Biochemist: What are the two sequences?

Structural biologist: The target is a Gins51 C-terminal domain-containing protein from a Hadesarchaea archaeon: MKDLTVEELARLCEQEMTSAGLGKLPDGFAQDVCKLLENLRSEVERKGGLERKLAERQLTEATRLVRRLCSLRAVKILVFLMSGKVAENLLESEKSFLSQVEALLNKAVEEMVSEERIAIRIPSVCARRLVVFRIAVQQKIVGVDGRMYGPFTPGEVANLPEENAEILVKHGFAEEIHTR

The starting design is a 66-residue minibinder: SSRREIRRLARRLRREIRRARRARAAGDDEEEDRNLFAAIQTNMQLLDAMDSPEDFLRVIISAALQ

In silico complex, binder last:
Amino acid sequence: MKDLTVEELARLCEQEMTSAGLGKLPDGFAQDVCKLLENLRSEVERKGGLERKLAERQLTEATRLVRRLCSLRAVKILVFLMSGKVAENLLESEKSFLSQVEALLNKAVEEMVSEERIAIRIPSVCARRLVVFRIAVQQKIVGVDGRMYGPFTPGEVANLPEENAEILVKHGFAEEIHTR
Amino acid sequence: SSRREIRRLARRLRREIRRARRARAAGDDEEEDRNLFAAIQTNMQLLDAMDSPEDFLRVIISAALQ
Repeated sequence: MKDLTVEELARLCEQEMTSAGLGKLPDGFAQDVCKLLENLRSEVERKGGLERKLAERQLTEATRLVRRLCSLRAVKILVFLMSGKVAENLLESEKSFLSQVEALLNKAVEEMVSEERIAIRIPSVCARRLVVFRIAVQQKIVGVDGRMYGPFTPGEVANLPEENAEILVKHGFAEEIHTR
Repeated sequence: SSRREIRRLARRLRREIRRARRARAAGDDEEEDRNLFAAIQTNMQLLDAMDSPEDFLRVIISAALQ
């Protein structure tokens, strides 16, 4: 029964950085990480002087390495999911993570199909421009932000993405309303 | 700004994923691996640029849907 060391954790992090796929972790890795961190915390509490300072540095480094390894593997899982490739060598916690992400993706798809608001879209930072319509626009138009606008009647005011507003003004359908 | 950078990274991630999918369909394993590796690096940059895991996941899920 060999205990996990900070040095081996560092080696696993380096190995994980060299491939697109997830590396195979030793059996019982999650348990071994917990034991390592618990042992280092205990040493910080028990020891003094130079030995305590060494234990504190090792605890900080082990914590950093665990966070880095977990983040890198989570990112790989997400990339594989996005690309449609099956990820292998998953820890049980990583299988749970993947299931949760898949559930969020399915919920987002259902909201899109039901025409509910898409809660997980990347926020748009589109400039907006206020216009008044002079000519009816009988069809709905797709804005550059992905939303549907219209139909519009003459005299109707709308706050549209700048790019859409510019086109409508250029073609004579609307006039810009200037704000103070 | 960080919002502009996040949008730039998200667009790049989508392109890299699209290229990986095309490469796999074409049977080009080396091109697929190259683009998957690039997507991983882009995704790490997104993770570093964001303050919360929830915001990161929202960006990733949105990119996957498009």

Biochemist: Where do they meet?

Structural biologist: Three binder helices cover a largely hydrophobic patch that includes target Val75, Leu78, Val79 and Met82, with target Ser19, Ala20 and Lys85 in neighbouring loops. All structures and binding outcomes here are computed, not measured.

Biochemist: What happens when the binder gets Ala10→Gln and Ile40→Tyr?

Structural biologist: The mutant comes out far behind the starting design in the prediction. Ala10, in helix 1, has no stable target contact, while Ile40, in helix 2, nestles against target Ala20, Val75, Lys76 and Val79. The mutant has no reliable pose. Tyrosine may be too bulky there, but the two substitutions can't be separated.

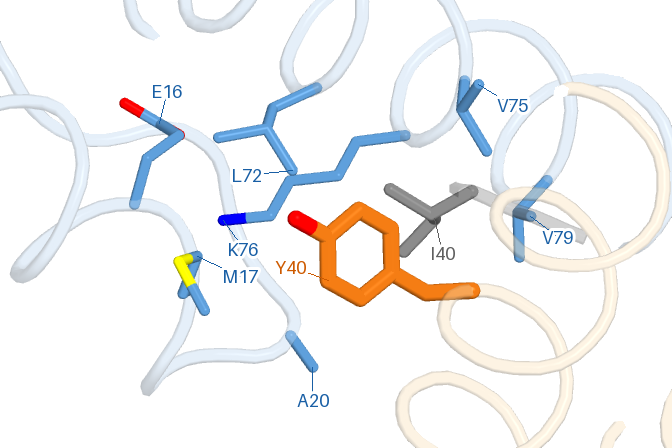
Ile40→Tyr, with the old side chain gray, the new one orange, and target residues including Ala20, Val75, Lys76 and Val79 blue. Throughout, dashed lines are the polar contacts of just the one model drawn; the description keeps to bonds found in a majority of the models.

Biochemist: And Leu36→Thr with Ile40→Tyr?

Structural biologist: It also ranks far lower and can't be placed with confidence. Leu36, in helix 2, only grazes the target, around Phe80. The shared tyrosine is the natural suspect, though it never appears alone.

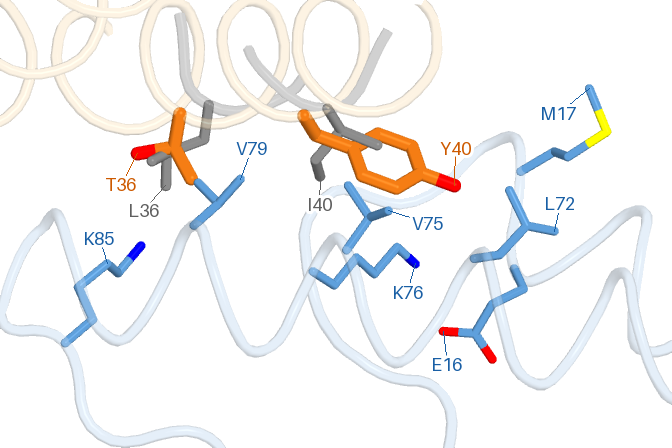
Ile40→Tyr and Leu36→Thr, with target Val75, Lys76, Val79 and Lys85.

Biochemist: What about Ile17→Val with Asp55→Glu?

Structural biologist: Predicted affinity increases sharply, making this the current lead. In helix 1, valine keeps isoleucine's contacts with target Met82 and Ser83 but gives up Val79. Position 55, in helix 3, has no lasting contact either way, and binder Phe37 loses target Ala20. These contacts don't explain the gain, and neither substitution can claim it alone.

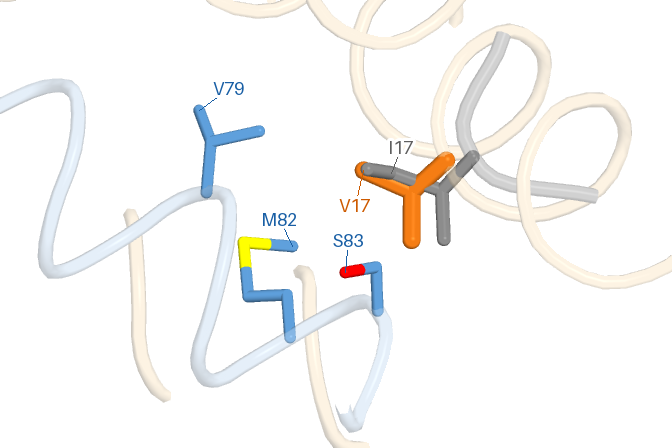
Ile17→Val beside target Val79, Met82 and Ser83.

Biochemist: How does Ala39→Pro with Ile60→Arg compare?

Structural biologist: It ranks far below the current lead, with no trustworthy pose. Ala39 rests on target Val79, and Ile60, in helix 3, brushes target Leu78 and Met82. Proline could disrupt helix 2, and arginine brings charge to a greasy surface. Either might be responsible.

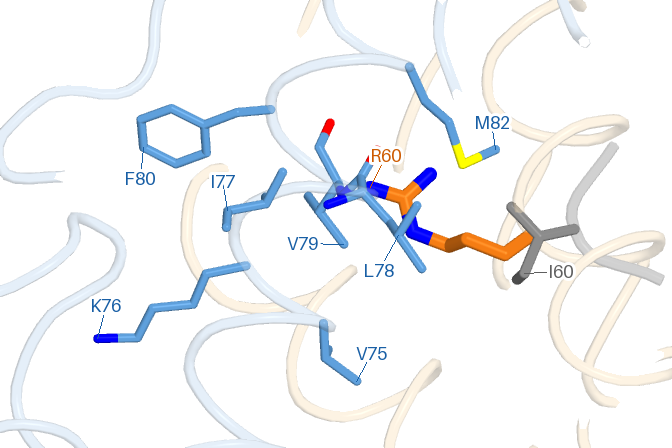
Ile60→Arg, laid onto the earlier design's pose, near target Leu78, Val79 and Met82.

Biochemist: Arg21→Leu?

Structural biologist: Predicted affinity decreases steeply. Arg21, in helix 1, hydrogen-bonds to the backbone of target Met82 and lies against Ser83. Leucine's side chain can't make that bond, which may be why the pose becomes uncertain.

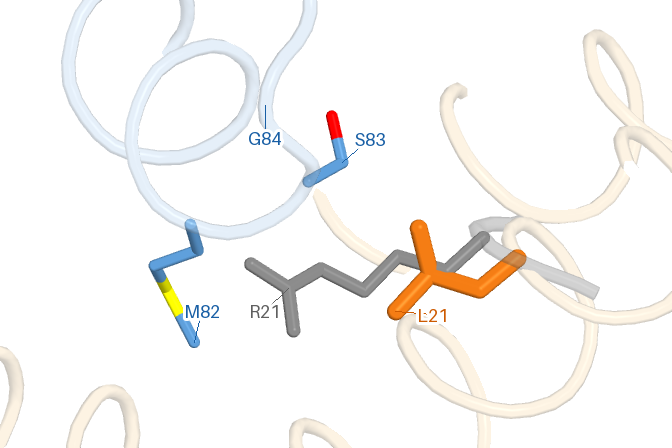
Arg21→Leu beside target Met82, Ser83 and Gly84.

Biochemist: What does Glu32→Gln do?

Structural biologist: That mutant comes out far behind in the prediction. Glu32, in helix 2, forms a salt bridge with target Lys85. Glutamine is similar in size but neutral, and no dependable pose emerges, suggesting the charge matters.

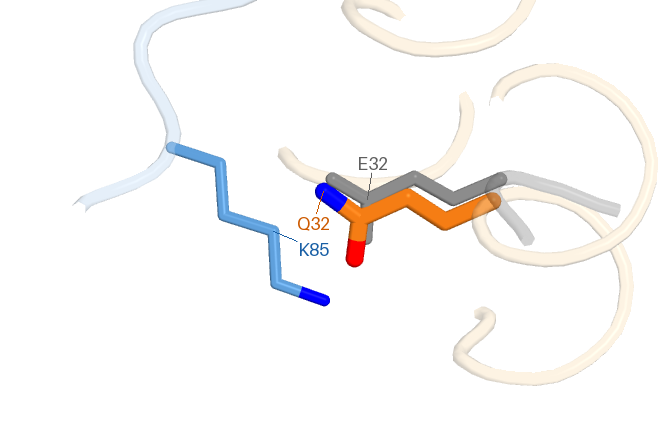
Glu32→Gln beside target Lys85.

Biochemist: And Arg24→Gly with Phe37→Tyr?

Structural biologist: The pair ranks much lower, again without a credible pose. Arg24, in helix 1, hydrogen-bonds to the backbone of target Ser83 and leans on Lys85. Phe37, in helix 2, lies against target Met17 and Ser19. Glycine forfeits the hydrogen bond and tyrosine adds a hydroxyl that needs room, so the cause is ambiguous.

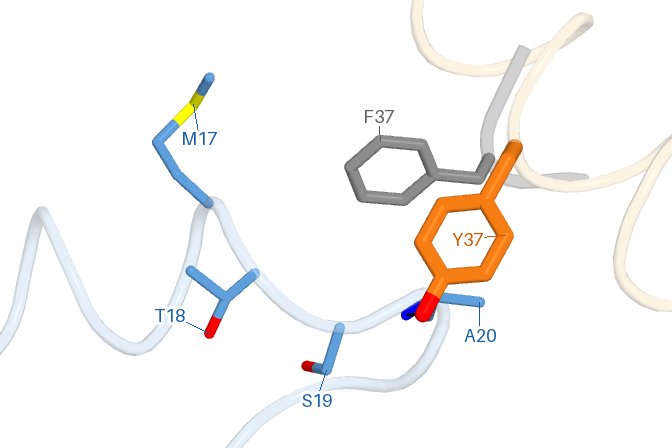
Phe37→Tyr near target Met17, Thr18, Ser19 and Ala20.

Biochemist: What about Asn43→Gly?

Structural biologist: It comes out ahead in the prediction and becomes the current lead. Asn43, in helix 2, presses on target Val75, which glycine hardly reaches. Elsewhere, binder Asp33 gains a salt bridge with target Lys85, Phe37 meets target Thr18, and Met44 meets target Ser71. Removing a polar side chain from a hydrophobic surface may let the helix settle better.

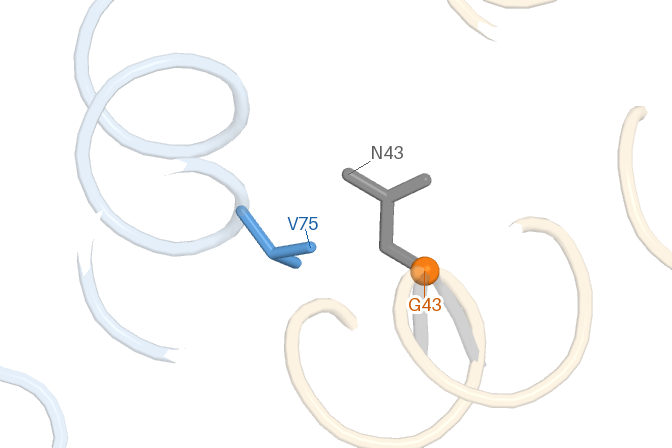
Asn43→Gly beside target Val75, with the old binder laid onto the new pose.

Biochemist: Ile60→Val?

Structural biologist: Predicted affinity is essentially unchanged, so the current lead stays. Isoleucine skims target Leu78 and Met82, while valine sits against Leu78. Either branched hydrophobic residue seems to fit.

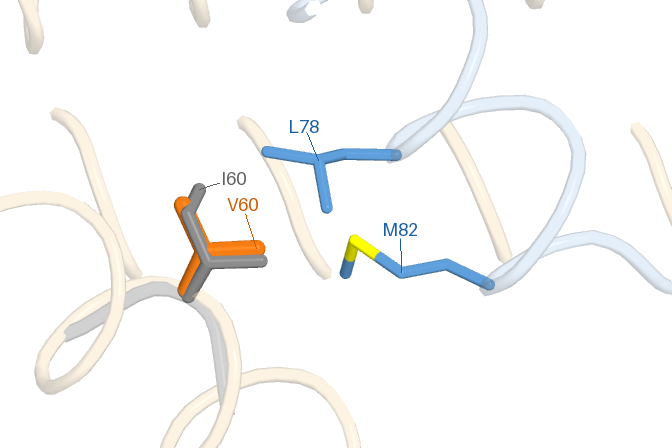
Ile60→Val beside target Leu78 and Met82.

Biochemist: How does Leu36→Tyr fare?

Structural biologist: It ranks far lower. Leucine contacts target Phe80. Tyrosine reaches Val79, Phe80, Ser83 and Lys85, and hydrogen-bonds to Ser83. However, binder Asp33 loses its salt bridge and Ile40 loses target Val79. The larger ring may win its contacts at its neighbours' expense.

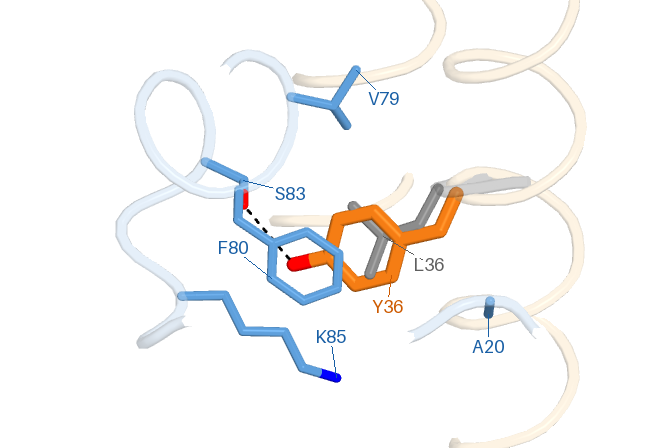
Leu36→Tyr among target Val79, Phe80, Ser83 and Lys85.

Biochemist: And Arg58→Glu with Ile60→Val?

Structural biologist: It ranks about level with the current lead and isn't kept. Valine again settles on target Leu78, and binder Phe37 loses target Thr18. Position 58, in helix 3, has no persistent contact with either charge, which may explain why reversal is tolerated.

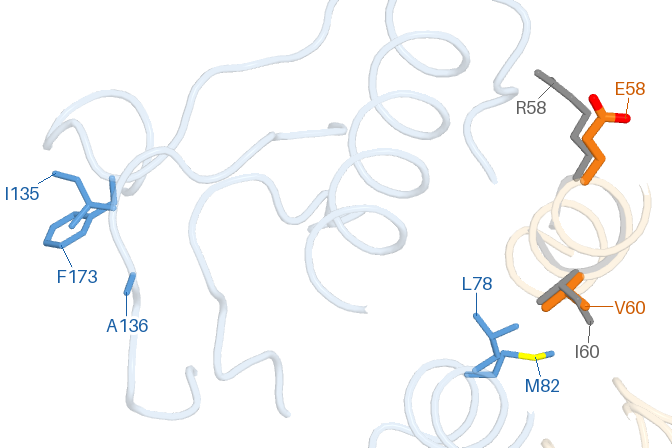
Ile60→Val and Arg58→Glu, with target Leu78, Met82, Ile135, Ala136 and Phe173.

Biochemist: What about Met44→Ser with Ile60→Glu?

Structural biologist: There is a large decrease in predicted affinity. Met44, in helix 2, covers target Ser71, Leu72 and Val75, whereas serine just grazes the latter two. Glu60 loses the light touch on target Leu78, keeping only that on Met82. Binder Ile61 shifts from target Leu104 to Leu78, Leu81 and Val101, while binder Leu36 and Phe56 lose contacts. Both substitutions make hydrophobic positions polar, so either could contribute.

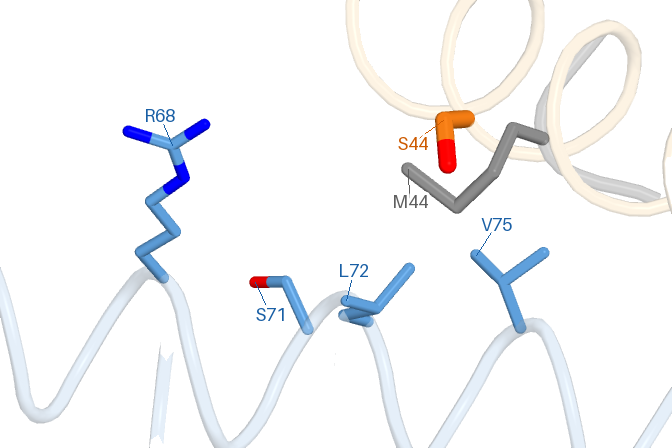
Met44→Ser near target Arg68, Ser71, Leu72 and Val75.

Biochemist: Asp33→Glu with Phe37→Met?

Structural biologist: This mutant ranks higher and takes over as the current lead. The longer Glu33, in helix 2, trades the salt bridge with target Lys85 for packing against target Ala20 and a hydrogen bond to its backbone. Phe37 touches target Met17, Thr18 and Ser19, while flexible Met37 lies on Ser19 and Ala20. Binder Leu36 also gains Ala20. A closer fit to that loop may explain the gain, which belongs to the pair.

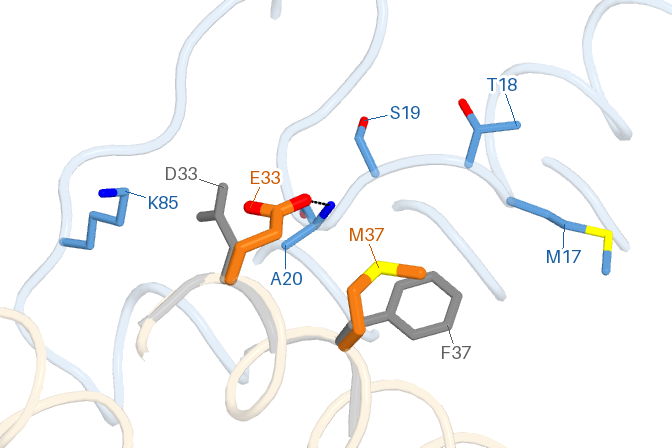
Phe37→Met and Asp33→Glu, with target Thr18, Ser19, Ala20 and Lys85.

Biochemist: And Leu13→Phe with Ile60→Lys?

Structural biologist: The prediction puts it far behind. In helix 1, Phe13 keeps leucine's contact with target Met82 and adds Val79. Lys60 loses Ile60's hold on target Leu78, binder Ala64 loses target Met82, and Leu65 loses target Leu105. Charge at position 60 may loosen helix 3, though the phenylalanine could also be at fault.

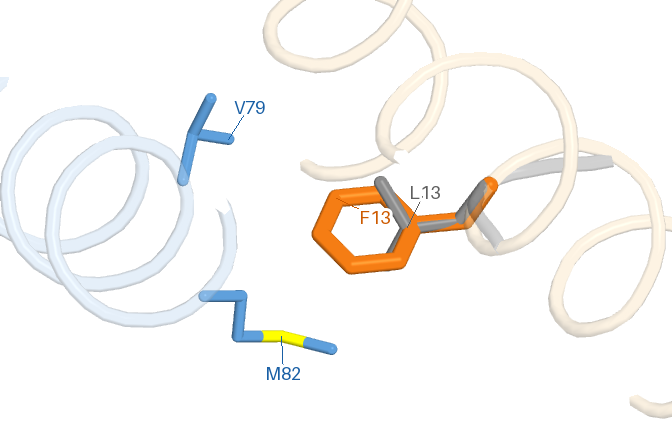
Leu13→Phe beside target Val79 and Met82, with the old binder laid onto the new pose.

Biochemist: What does Leu36→Gln do?

Structural biologist: Predicted affinity decreases, so the current lead stands. Both side chains lie against target Ala20, so the contacts don't explain it. A polar amide may suit this spot less than leucine.

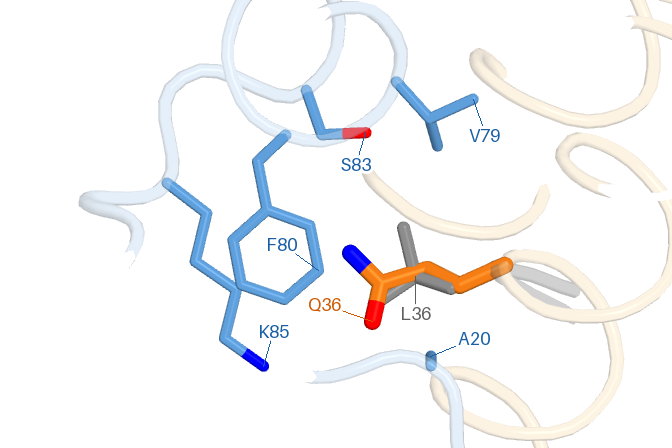
Leu36→Gln near target Ala20, Val79, Phe80, Ser83 and Lys85.

Biochemist: Which design is best overall?

Structural biologist: The one carrying Ile17→Val, Asp33→Glu, Phe37→Met, Asn43→Gly and Asp55→Glu. It ranks far above the start, with a confidently predicted interface: SSRREIRRLARRLRREVRRARRARAAGDDEEEERNLMAAIQTGMQLLDAMDSPEEFLRVIISAALQ

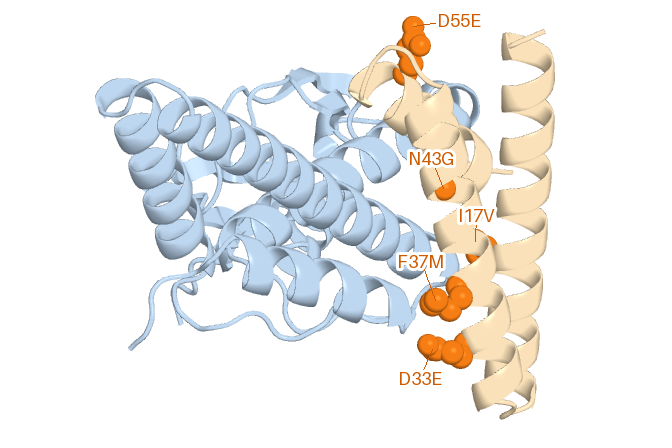
The final complex, with the target pale blue, the binder pale orange, and side chains that differ from the start as orange spheres.

Biochemist: So what does this target want from a binder?

Structural biologist: The predictions favor a hydrophobic centre with specific polar anchors. Binder Leu13, Val17 and Ala64 cover target Met82, while Ala39, Ile40 and Met44 cover target Leu72, Val75 and Val79. Binder Phe56, Leu57 and isoleucine or valine at 60 meet target Leu78, and Ile61 and Leu65 meet target Leu105. Glycine is preferred to asparagine at 43.

For anchors, they favor Arg21 and probably Arg24 bonding to the target backbone, and a negative charge at 32 facing target Lys85. Glu33 and Met37 together suit the target's Ala20 loop, alongside Leu36.

They disfavor tyrosine or glutamine at 36 and losing Arg21 or Glu32. Charge at 60, tyrosine at 40, proline at 39 and serine at 44 also look worth avoiding, though each appears only alongside another substitution.